The binder covers a surface of the target made mostly of β-strands, with loops and a helical stretch at its edges. The target is a DUF424 family protein from a Candidatus Aenigmatarchaeota archaeon, possibly a single domain of it, and the binder is a 112-residue nanobody.

Target sequence: MRAQQPNPSDPKKFWCKVYQTKHEVVAAICDEDVLGRTLEDEKFKLTVNRSFYGGLLIGERVALKIMQKVTIGNLMGEHIVEVALRGGFITRENLIFIDGVPHAQFAKLNQR

Starting nanobody: EVQLVESGGGLVQAGGSLRLSCVASGIRLRLNLLAWYRQPPGNERDWVATINFGNTNYADSVKGRFTVSRDNAKNTLYLQMNSLEPEDTATYYCWDFNSGIWGQGTLVTVSS

Computed backbone of the complex, before any changes:
């Protein structure tokens, strides 16, 4: 019961930007220290762009509340992925790894 | 059962433009990590661009000239190629990172 847990002082921080589209509410959330990094795996390259994730810096408690409210979560980083796993928003089958950094997305649509 | 089909390639003069399409069947692309690669004649497949929802990244050689985008309603990935140069001559492939599936490729030939 996340609402019952006292976690107002989580030391880990996350960048979060929320997008409203016609059909979805999307949260782009990444670990504080992942923003702006270039992740490279063989010939594959992905920069964690500030334009997509670089919104507000938030704590774990706020991140969990946002993940409850949105229809899609786009999560980049070891810590935010662990938060989402503990909160039940994703499972380990949702994980992919880019340059050793876990990435996961969840969707709350009946389309599945 | 999952397929990616590229189209839009052809012969174009240097300085010209082309728009490539990659249509998916058997999966929805909206949450997936997607990329364009290209294979110049006689060379290895090289990374061109990546799109992770709203997070886009480009190889230095195409930055400012190419734009990757996605139309979720059409389940289609696009590559808009402007100011084409003979060095852009290659077979262009779309790739879905989540499933590991490649398209068949579409040939772009840029004449000087």
């Amino acid at each position: 019961m996340r609402a019952q847990q006292p976690n107002p002082s989580d030391p880990k921080k996350f960048w979060c930007k929320v997008y409203q589209t016609k059909h979805e509410v999307v949260a782009a959330i990444c670990d504080e220290d992942v923003l702006g990094r270039t992740l490279e795996d063989e010939k594959f390259k992905l920069t964690v762009n500030r334009s997509f994730y670089g919104g507000l810096l938030i704590g774990e408690r706020v991140a969990l509340k946002i993940m409850q409210k949105v229809t899609i979560g786009n999560l980049m980083g070891e810590h935010i992925v662990e938060v989402a796993l503990r909160g039940g928003f994703i499972t380990r089958e949702n994980l992919i790894f880019i340059d050793g950094v876990p990435h996961a997305q969840f969707a709350k649509l009946n389309q599945r | 059962e999952v397929q990616l089909v590229e189209s839009g390639g052809g012969l174009v003069q240097a300085g010209g433009s082309l728009r490539l399409s990659c249509v998916a069947s058997g999966i929805r692309l909206r949450l997936n990590l997607l990329a364009w690669y290209r294979q110049p004649p006689g060379n290895e497949r090289d990374w061109v661009a990546t799109i992770n929802f709203g997070n886009t990244n480009y190889a230095d050689s195409v930055k400012g000239r190419f734009t990757v985008s996605r139309d979720n309603a059409k389940n289609t990935l696009y590559l808009q190629m402007n100011s084409l140069e003979p060095e852009d001559t290659a077979t262009y492939y779309c790739w879905d990172f989540n499933s590991g599936i490649w398209g068949q490729g579409t040939l772009v030939t840029v004449s000087s």

All structures and binding outcomes here come from computation, with nothing measured in the lab. Numbering runs sequentially along each chain and follows no antibody scheme. Substitutions are always in the binder, and target residues are marked as such. Each variant is built on, and compared with, the best design so far, called the incumbent.

## Variant 1: N52L

N52, in CDR2, hydrogen-bonds to target N74. Relative to the starting design, N52L makes the predicted interaction much weaker, and the start remains the incumbent. The variant has no reliable placement on the target. Leucine is close to asparagine in size but lacks its amide, so the lost hydrogen bond is a likely cause.

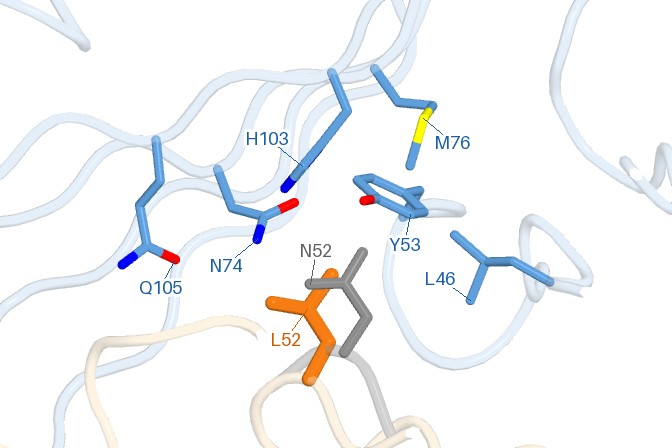
N52L near target N74, L46 and H103, with the old side chain gray, the new one orange and target residues blue. The close-ups each come from a single predicted structure, whose polar contacts are dashed; a bond that most other predictions lack is treated as absent in the text.

## Variant 2: L33I

L33, in CDR1, rests against target F44, I96 and I98. The L33I variant is predicted to bind worse than the incumbent and is dropped. Isoleucine only grazes target I96, I98 and H103, although framework W47 gains contact with target K43. Branching nearer the backbone probably fills this hydrophobic patch less well.

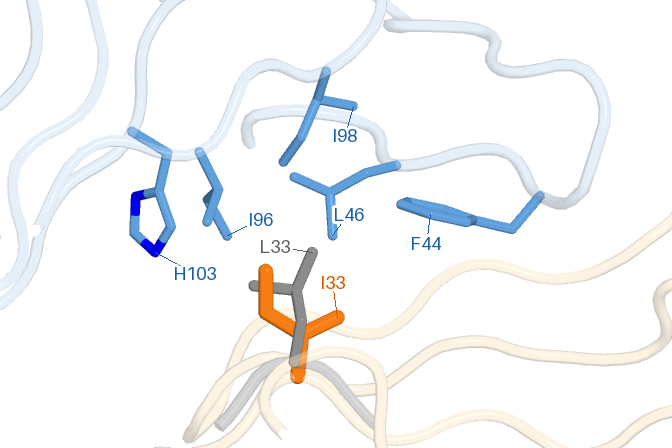
L33I with target F44, I96, I98 and H103.

## Variant 3: L33G+N52D

This pair alters both L33, on that hydrophobic patch, and N52, the partner of target N74. It leaves the modelled hold on the target far looser and is discarded. No dependable pose emerges. Glycine removes a packing side chain and aspartate swaps a neutral amide for a charge, so either could be responsible.

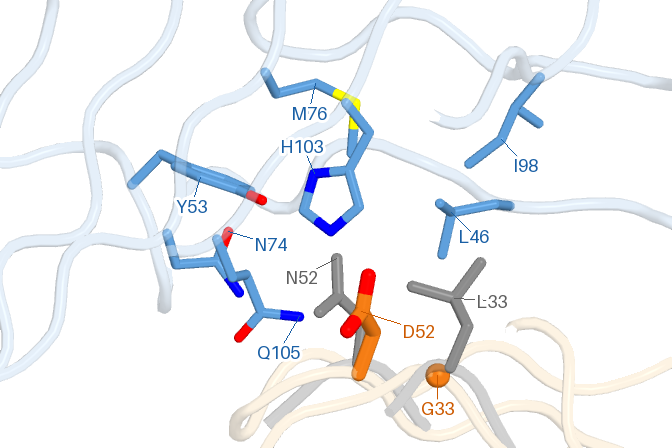
L33G+N52D laid onto the incumbent's pose, with target I98, H103 and N74.

## Variant 4: N52I+W95P

N52 bonds to target N74, while W95 in CDR3 lies against target F44. Modelling N52I+W95P suggests much poorer binding, so the incumbent stays. The docking is uncertain. Isoleucine cannot replace the hydrogen bond, and proline removes an aromatic surface and may distort the base of CDR3.

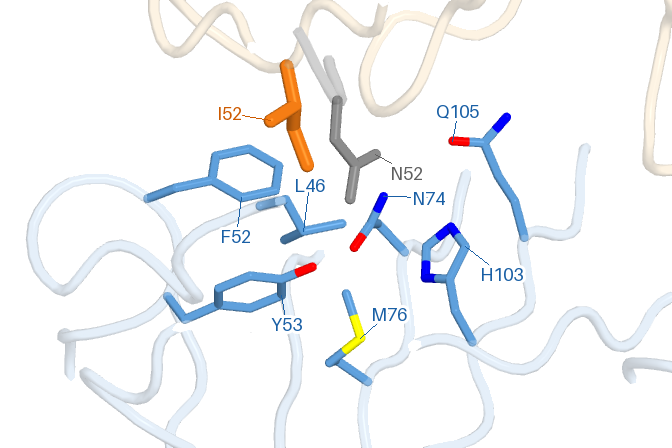
N52I with target N74, Y53 and L46.

## Variant 5: G54I+N57S

In CDR2, G54 brushes target F52, while N57 contacts target L46 and T47, hydrogen-bonding to the latter's backbone and side chain. Predicted engagement with G54I+N57S is reduced, and neither is kept. The binder's position is unresolved. Serine may be too short to make asparagine's bonds, though its effect cannot be separated from isoleucine's.

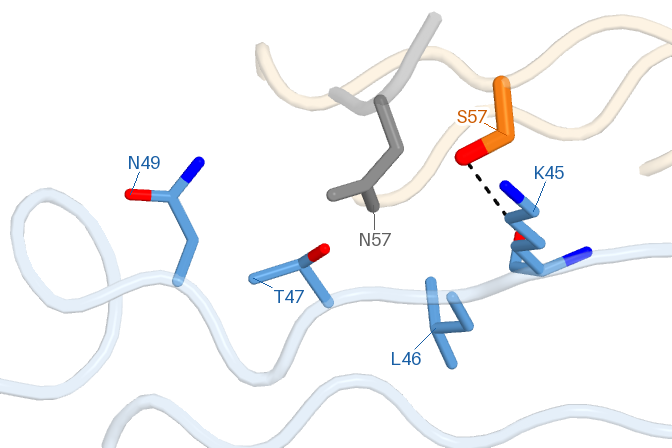
N57S with target L46, T47 and N49.

## Variant 6: L31R

L31, in CDR1, leans on target I72, and its backbone hydrogen-bonds to target Q105. L31R makes the predicted interaction far weaker and is set aside. No trustworthy complex results. Arginine could in principle keep the backbone bond, so the likelier trouble is a long, charged side chain where leucine fitted a hydrophobic neighbour.

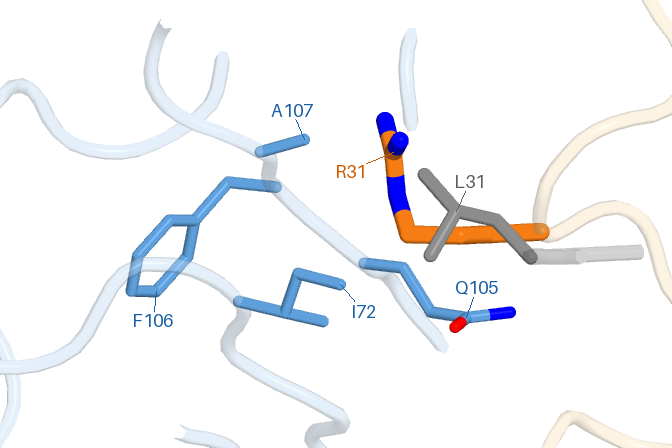
L31R with target I72, Q105 and A107.

## Variant 7: R30N+L31F

R30 lightly touches target E24, I72 and A107, next to L31's contacts with target I72 and Q105. This variant is expected to bind much worse than the incumbent, which stands. Again the pose is unreliable. Phenylalanine may be too bulky despite being hydrophobic, but R30N could share the blame.

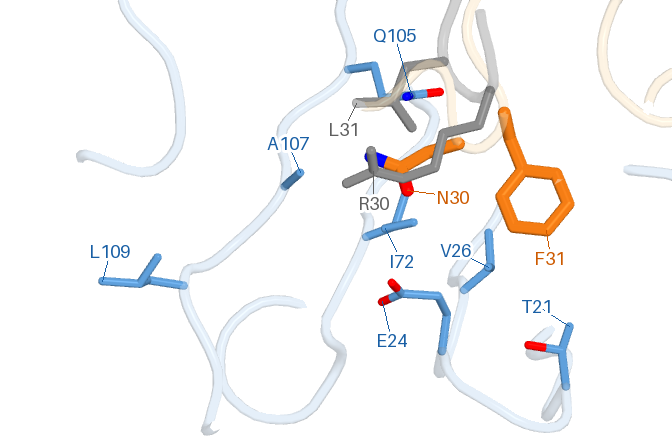
R30N+L31F with target E24, I72, Q105 and A107.

## Variant 8: G54Y+F97R

G54 hardly reaches target F52, and the binder's F97, in CDR3, sits against target F44 and I96. G54Y+F97R tightens the predicted hold and becomes the incumbent.

Y54 now lies against target Y19 and F52. R97 keeps contact with target F44, forms a salt bridge with target D41 and hydrogen-bonds to the backbone of target F97. Tyrosine plausibly fills empty space beside aromatic rings, while arginine offers both a stem for packing and a charged tip. The credit cannot be divided between them.

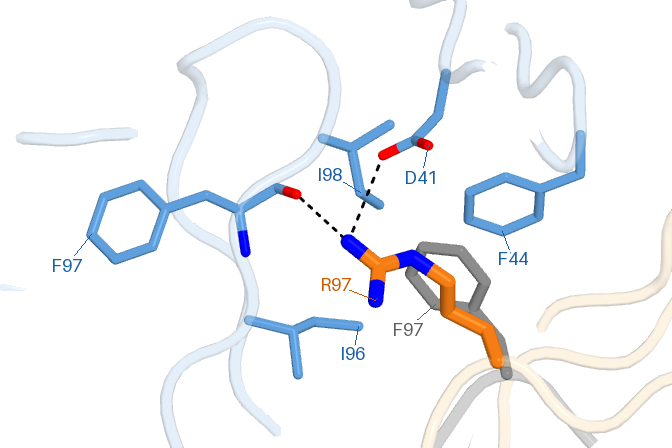
F97R with target D41, F44, I96 and F97.

## Variant 9: L31D+L33I

In the new incumbent, L31 contacts target I72 and Q105, and L33 contacts target F44, I98 and H103. Modelling the pair suggests far poorer binding, and it is dropped. The binder finds no convincing placement. L33I was already unfavorable alone, and a carboxylate beside target I72 probably adds to the cost.

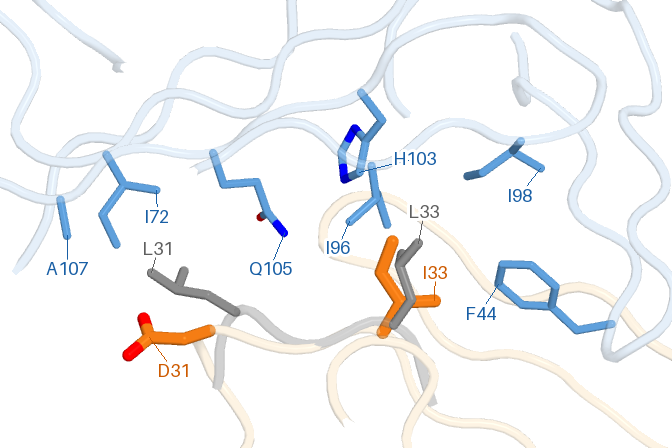
L31D+L33I laid onto the incumbent's pose, with target I72, Q105, F44 and I98.

## Variant 10: F53L

F53, in CDR2, nestles against target V26, F52 and I72. F53L improves predicted engagement and is carried forward. Leucine keeps target F52 and exchanges the other partners for target N74, while N57 loses its bond to the side chain of target T47. These contacts do not obviously explain the gain, but a ring is evidently not required here.

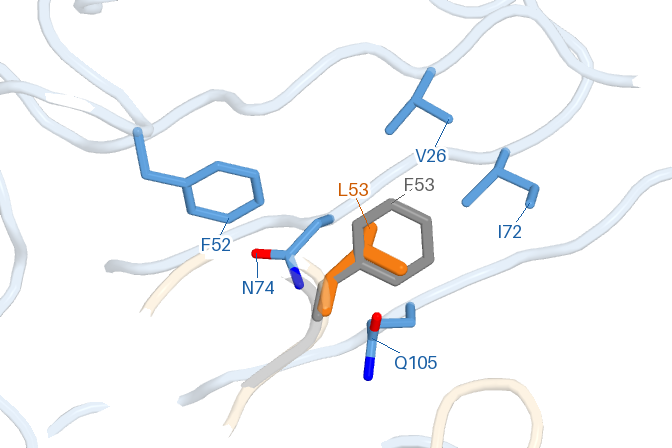
F53L with target V26, F52, I72 and N74.

## Variant 11: N52L

N52 still hydrogen-bonds to target N74, now with L53 and Y54 alongside. Relative to this incumbent, N52L makes the computed interaction weaker and is not kept. This time there is a pose, with leucine against target L46 and H103. N57 regains its bond to target T47, but L31 stops packing against target Q105 and T50 leaves target F44. Hydrophobic contact apparently does not compensate for the amide.

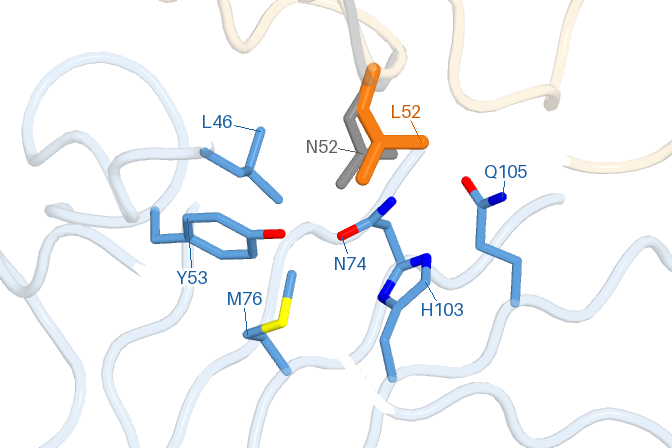
N52L with target L46, N74 and H103.

## Variant 12: A35M+N57D

A35, in CDR1, skims target F44, and N57 contacts target L46 and T47, bonding to the latter's backbone. The variant is predicted to bind far worse, so the incumbent remains. The binder shifts, and neither new residue keeps a stable target contact. T50 loses target F44, Y54 loses target Y19, and N55 loses its bond to the backbone of target N49. Methionine may crowd the interface, or aspartate may fail because it cannot donate a hydrogen bond.

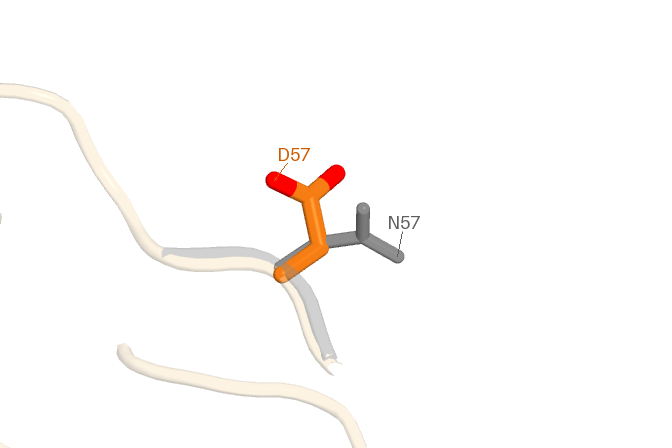
N57D with the old binder laid onto the new pose, where no target residue is close enough to be drawn.

## Variant 13: Y54W+R97F

Y54 contacts target Y19 and F52. R97 bridges to target D41, lies along target F44 and I96, and bonds to the backbone of target F97. Y54W+R97F leaves the predicted hold much looser and is discarded.

Tryptophan keeps target F52 but trades target Y19 for T21 and V26, and phenylalanine retains only target I96. W47 also loses target F44, and T50 its bond to the backbone of target K45. Losing arginine's polar contacts is a plausible cause, though the larger ring at 54 may contribute.

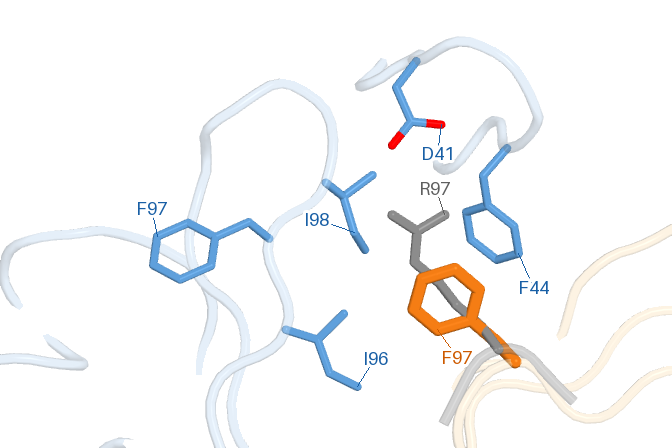
R97F with target D41, F44, I96 and F97.

## Variant 14: T50M+N52Y

T50, in CDR2, touches target F44 and bonds to the backbone of target K45, while N52 bonds to target N74. Modelling suggests poorer binding, and the incumbent is retained.

Methionine keeps only the contact with target F44. Tyrosine meets target L46 and M76 and hydrogen-bonds to target Y53 and N74, but the pose shifts. N32 gains a bond to target Q105 and N55 reaches target L46, while L31 stops packing against target I72 and Q105, and W47 leaves target F44. The two larger side chains may buy local contacts by displacing the rest of the binder.

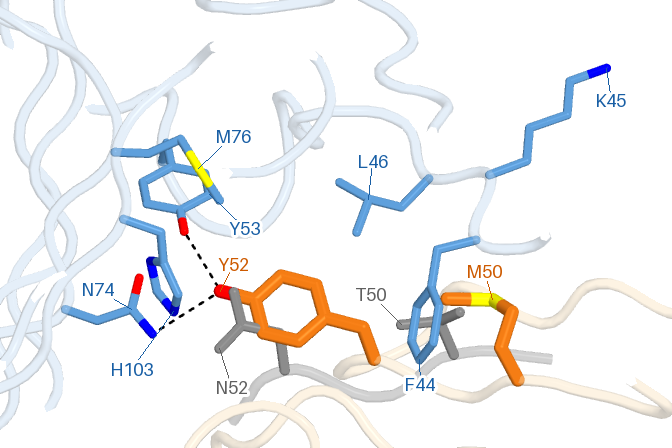
T50M+N52Y with target F44, K45, Y53 and N74.

## Variant 15: N98D

N98, in CDR3, rests on target I96. Predicted engagement with N98D is greatly reduced, and the substitution is dropped. No credible pose is found. Since the shape hardly changes, a negative charge against a hydrophobic residue is the likely problem.

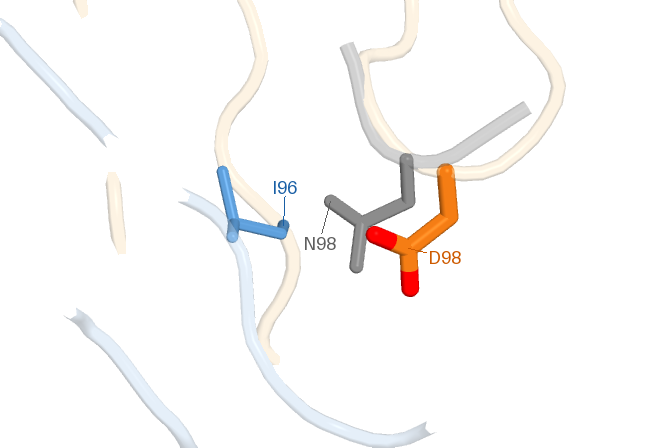
N98D laid onto the incumbent's pose, with target I96.

## Variant 16: N55L+N57V

N55, in CDR2, hydrogen-bonds to the backbone of target T47 and N49 and to the latter's side chain, and contacts target F52. N57 bonds to the backbone of target T47 beside target L46. The pair makes the predicted interaction far weaker and is not adopted. The placement is uncertain, probably because neither new side chain can hydrogen-bond to this stretch of target backbone.

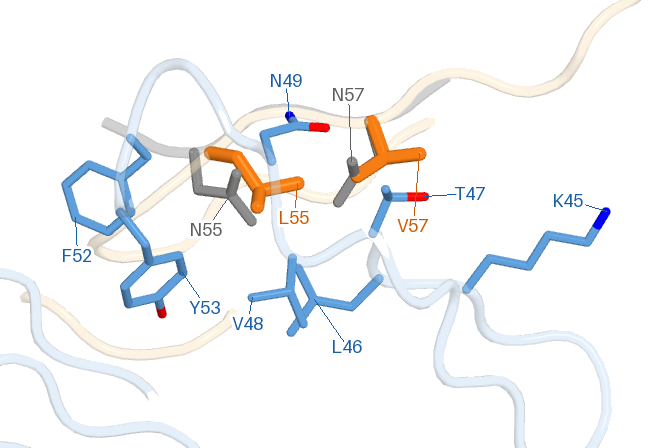
N55L+N57V laid onto the incumbent's pose, with target L46, T47, N49 and F52.

## Variant 17: R30H+L53Y

In the incumbent, R30 forms a salt bridge with target E24, and L53 contacts target F52 and N74. The R30H+L53Y variant is predicted to bind better and becomes the incumbent.

Histidine only brushes target E24, I72 and Q105, while tyrosine settles against target V26 and F52. L33 regains target I96, N52 adds a bond to target Y53, and N57 recovers its bond to the side chain of target T47, although L31 stops packing against target Q105. The salt bridge appears dispensable. Better overall seating may explain the gain, but neither substitution is isolated.

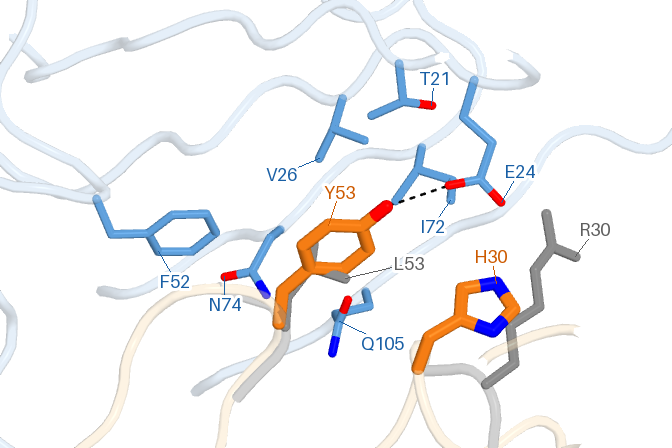
R30H+L53Y with target E24, V26, F52 and I72.

## Variant 18: L31D+Y53F

L31 contacts target I72 and A107, with its backbone bonded to target Q105, and the binder's Y53 lies against target V26 and F52. The pair leaves the modelled hold far looser, so the incumbent stands. There is no reliable pose. Phenylalanine at 53 was compatible with the starting pose, which makes the aspartate the stronger suspect.

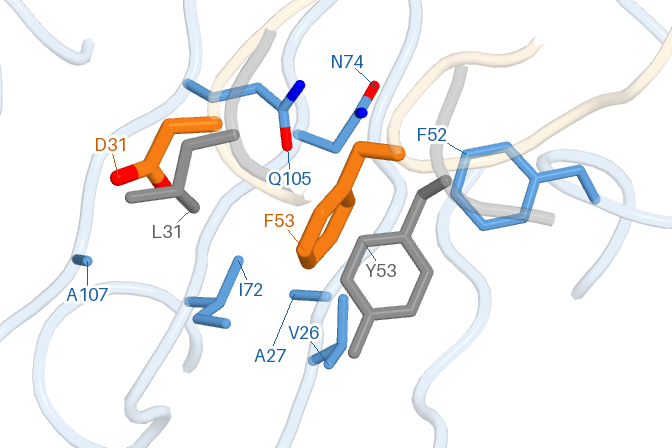
L31D+Y53F laid onto the incumbent's pose, with target V26, F52, I72 and Q105.

## What the target wants

The best design is variant 17, which differs from the start by R30H+F53Y+G54Y+F97R. It is predicted to bind far better than the start, with a confidently modelled interface.

Final nanobody: EVQLVESGGGLVQAGGSLRLSCVASGIRLHLNLLAWYRQPPGNERDWVATINYYNTNYADSVKGRFTVSRDNAKNTLYLQMNSLEPEDTATYYCWDRNSGIWGQGTLVTVSS

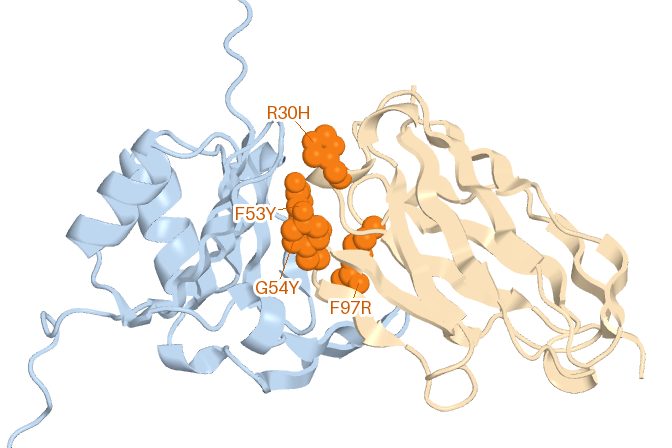
The final complex, with the target pale blue, the binder pale orange and side chains that differ from the start as orange spheres.

The predictions favor leucine at binder positions 31 and 33, the first against target I72 and A107, the second against target F44, I96, I98 and H103. Binder Y37, W47, T50 and W95 also gather around target K43 to K45, though none was changed alone.

In CDR2, they favor small, neutral hydrogen-bonding side chains: N52 for target Y53 and N74, and T50, N55 and N57 for the target backbone from K45 to N49. The evidence is most direct for N52. Tyrosines at binder 53 and 54 suit the surface around target Y19, V26 and F52, and leucine also serves at 53. In CDR3, the predictions favor arginine at 97, reaching target D41, and neutral asparagine at 98 against target I96. Binder position 30 does not appear to need its salt bridge.

The changes to avoid, on these predictions, are charge at binder 31 or 98, isoleucine at 33, and aliphatic replacements for the CDR2 asparagines. Every variant that introduced aspartate fared far worse in the modelling, although only N98D tested it alone.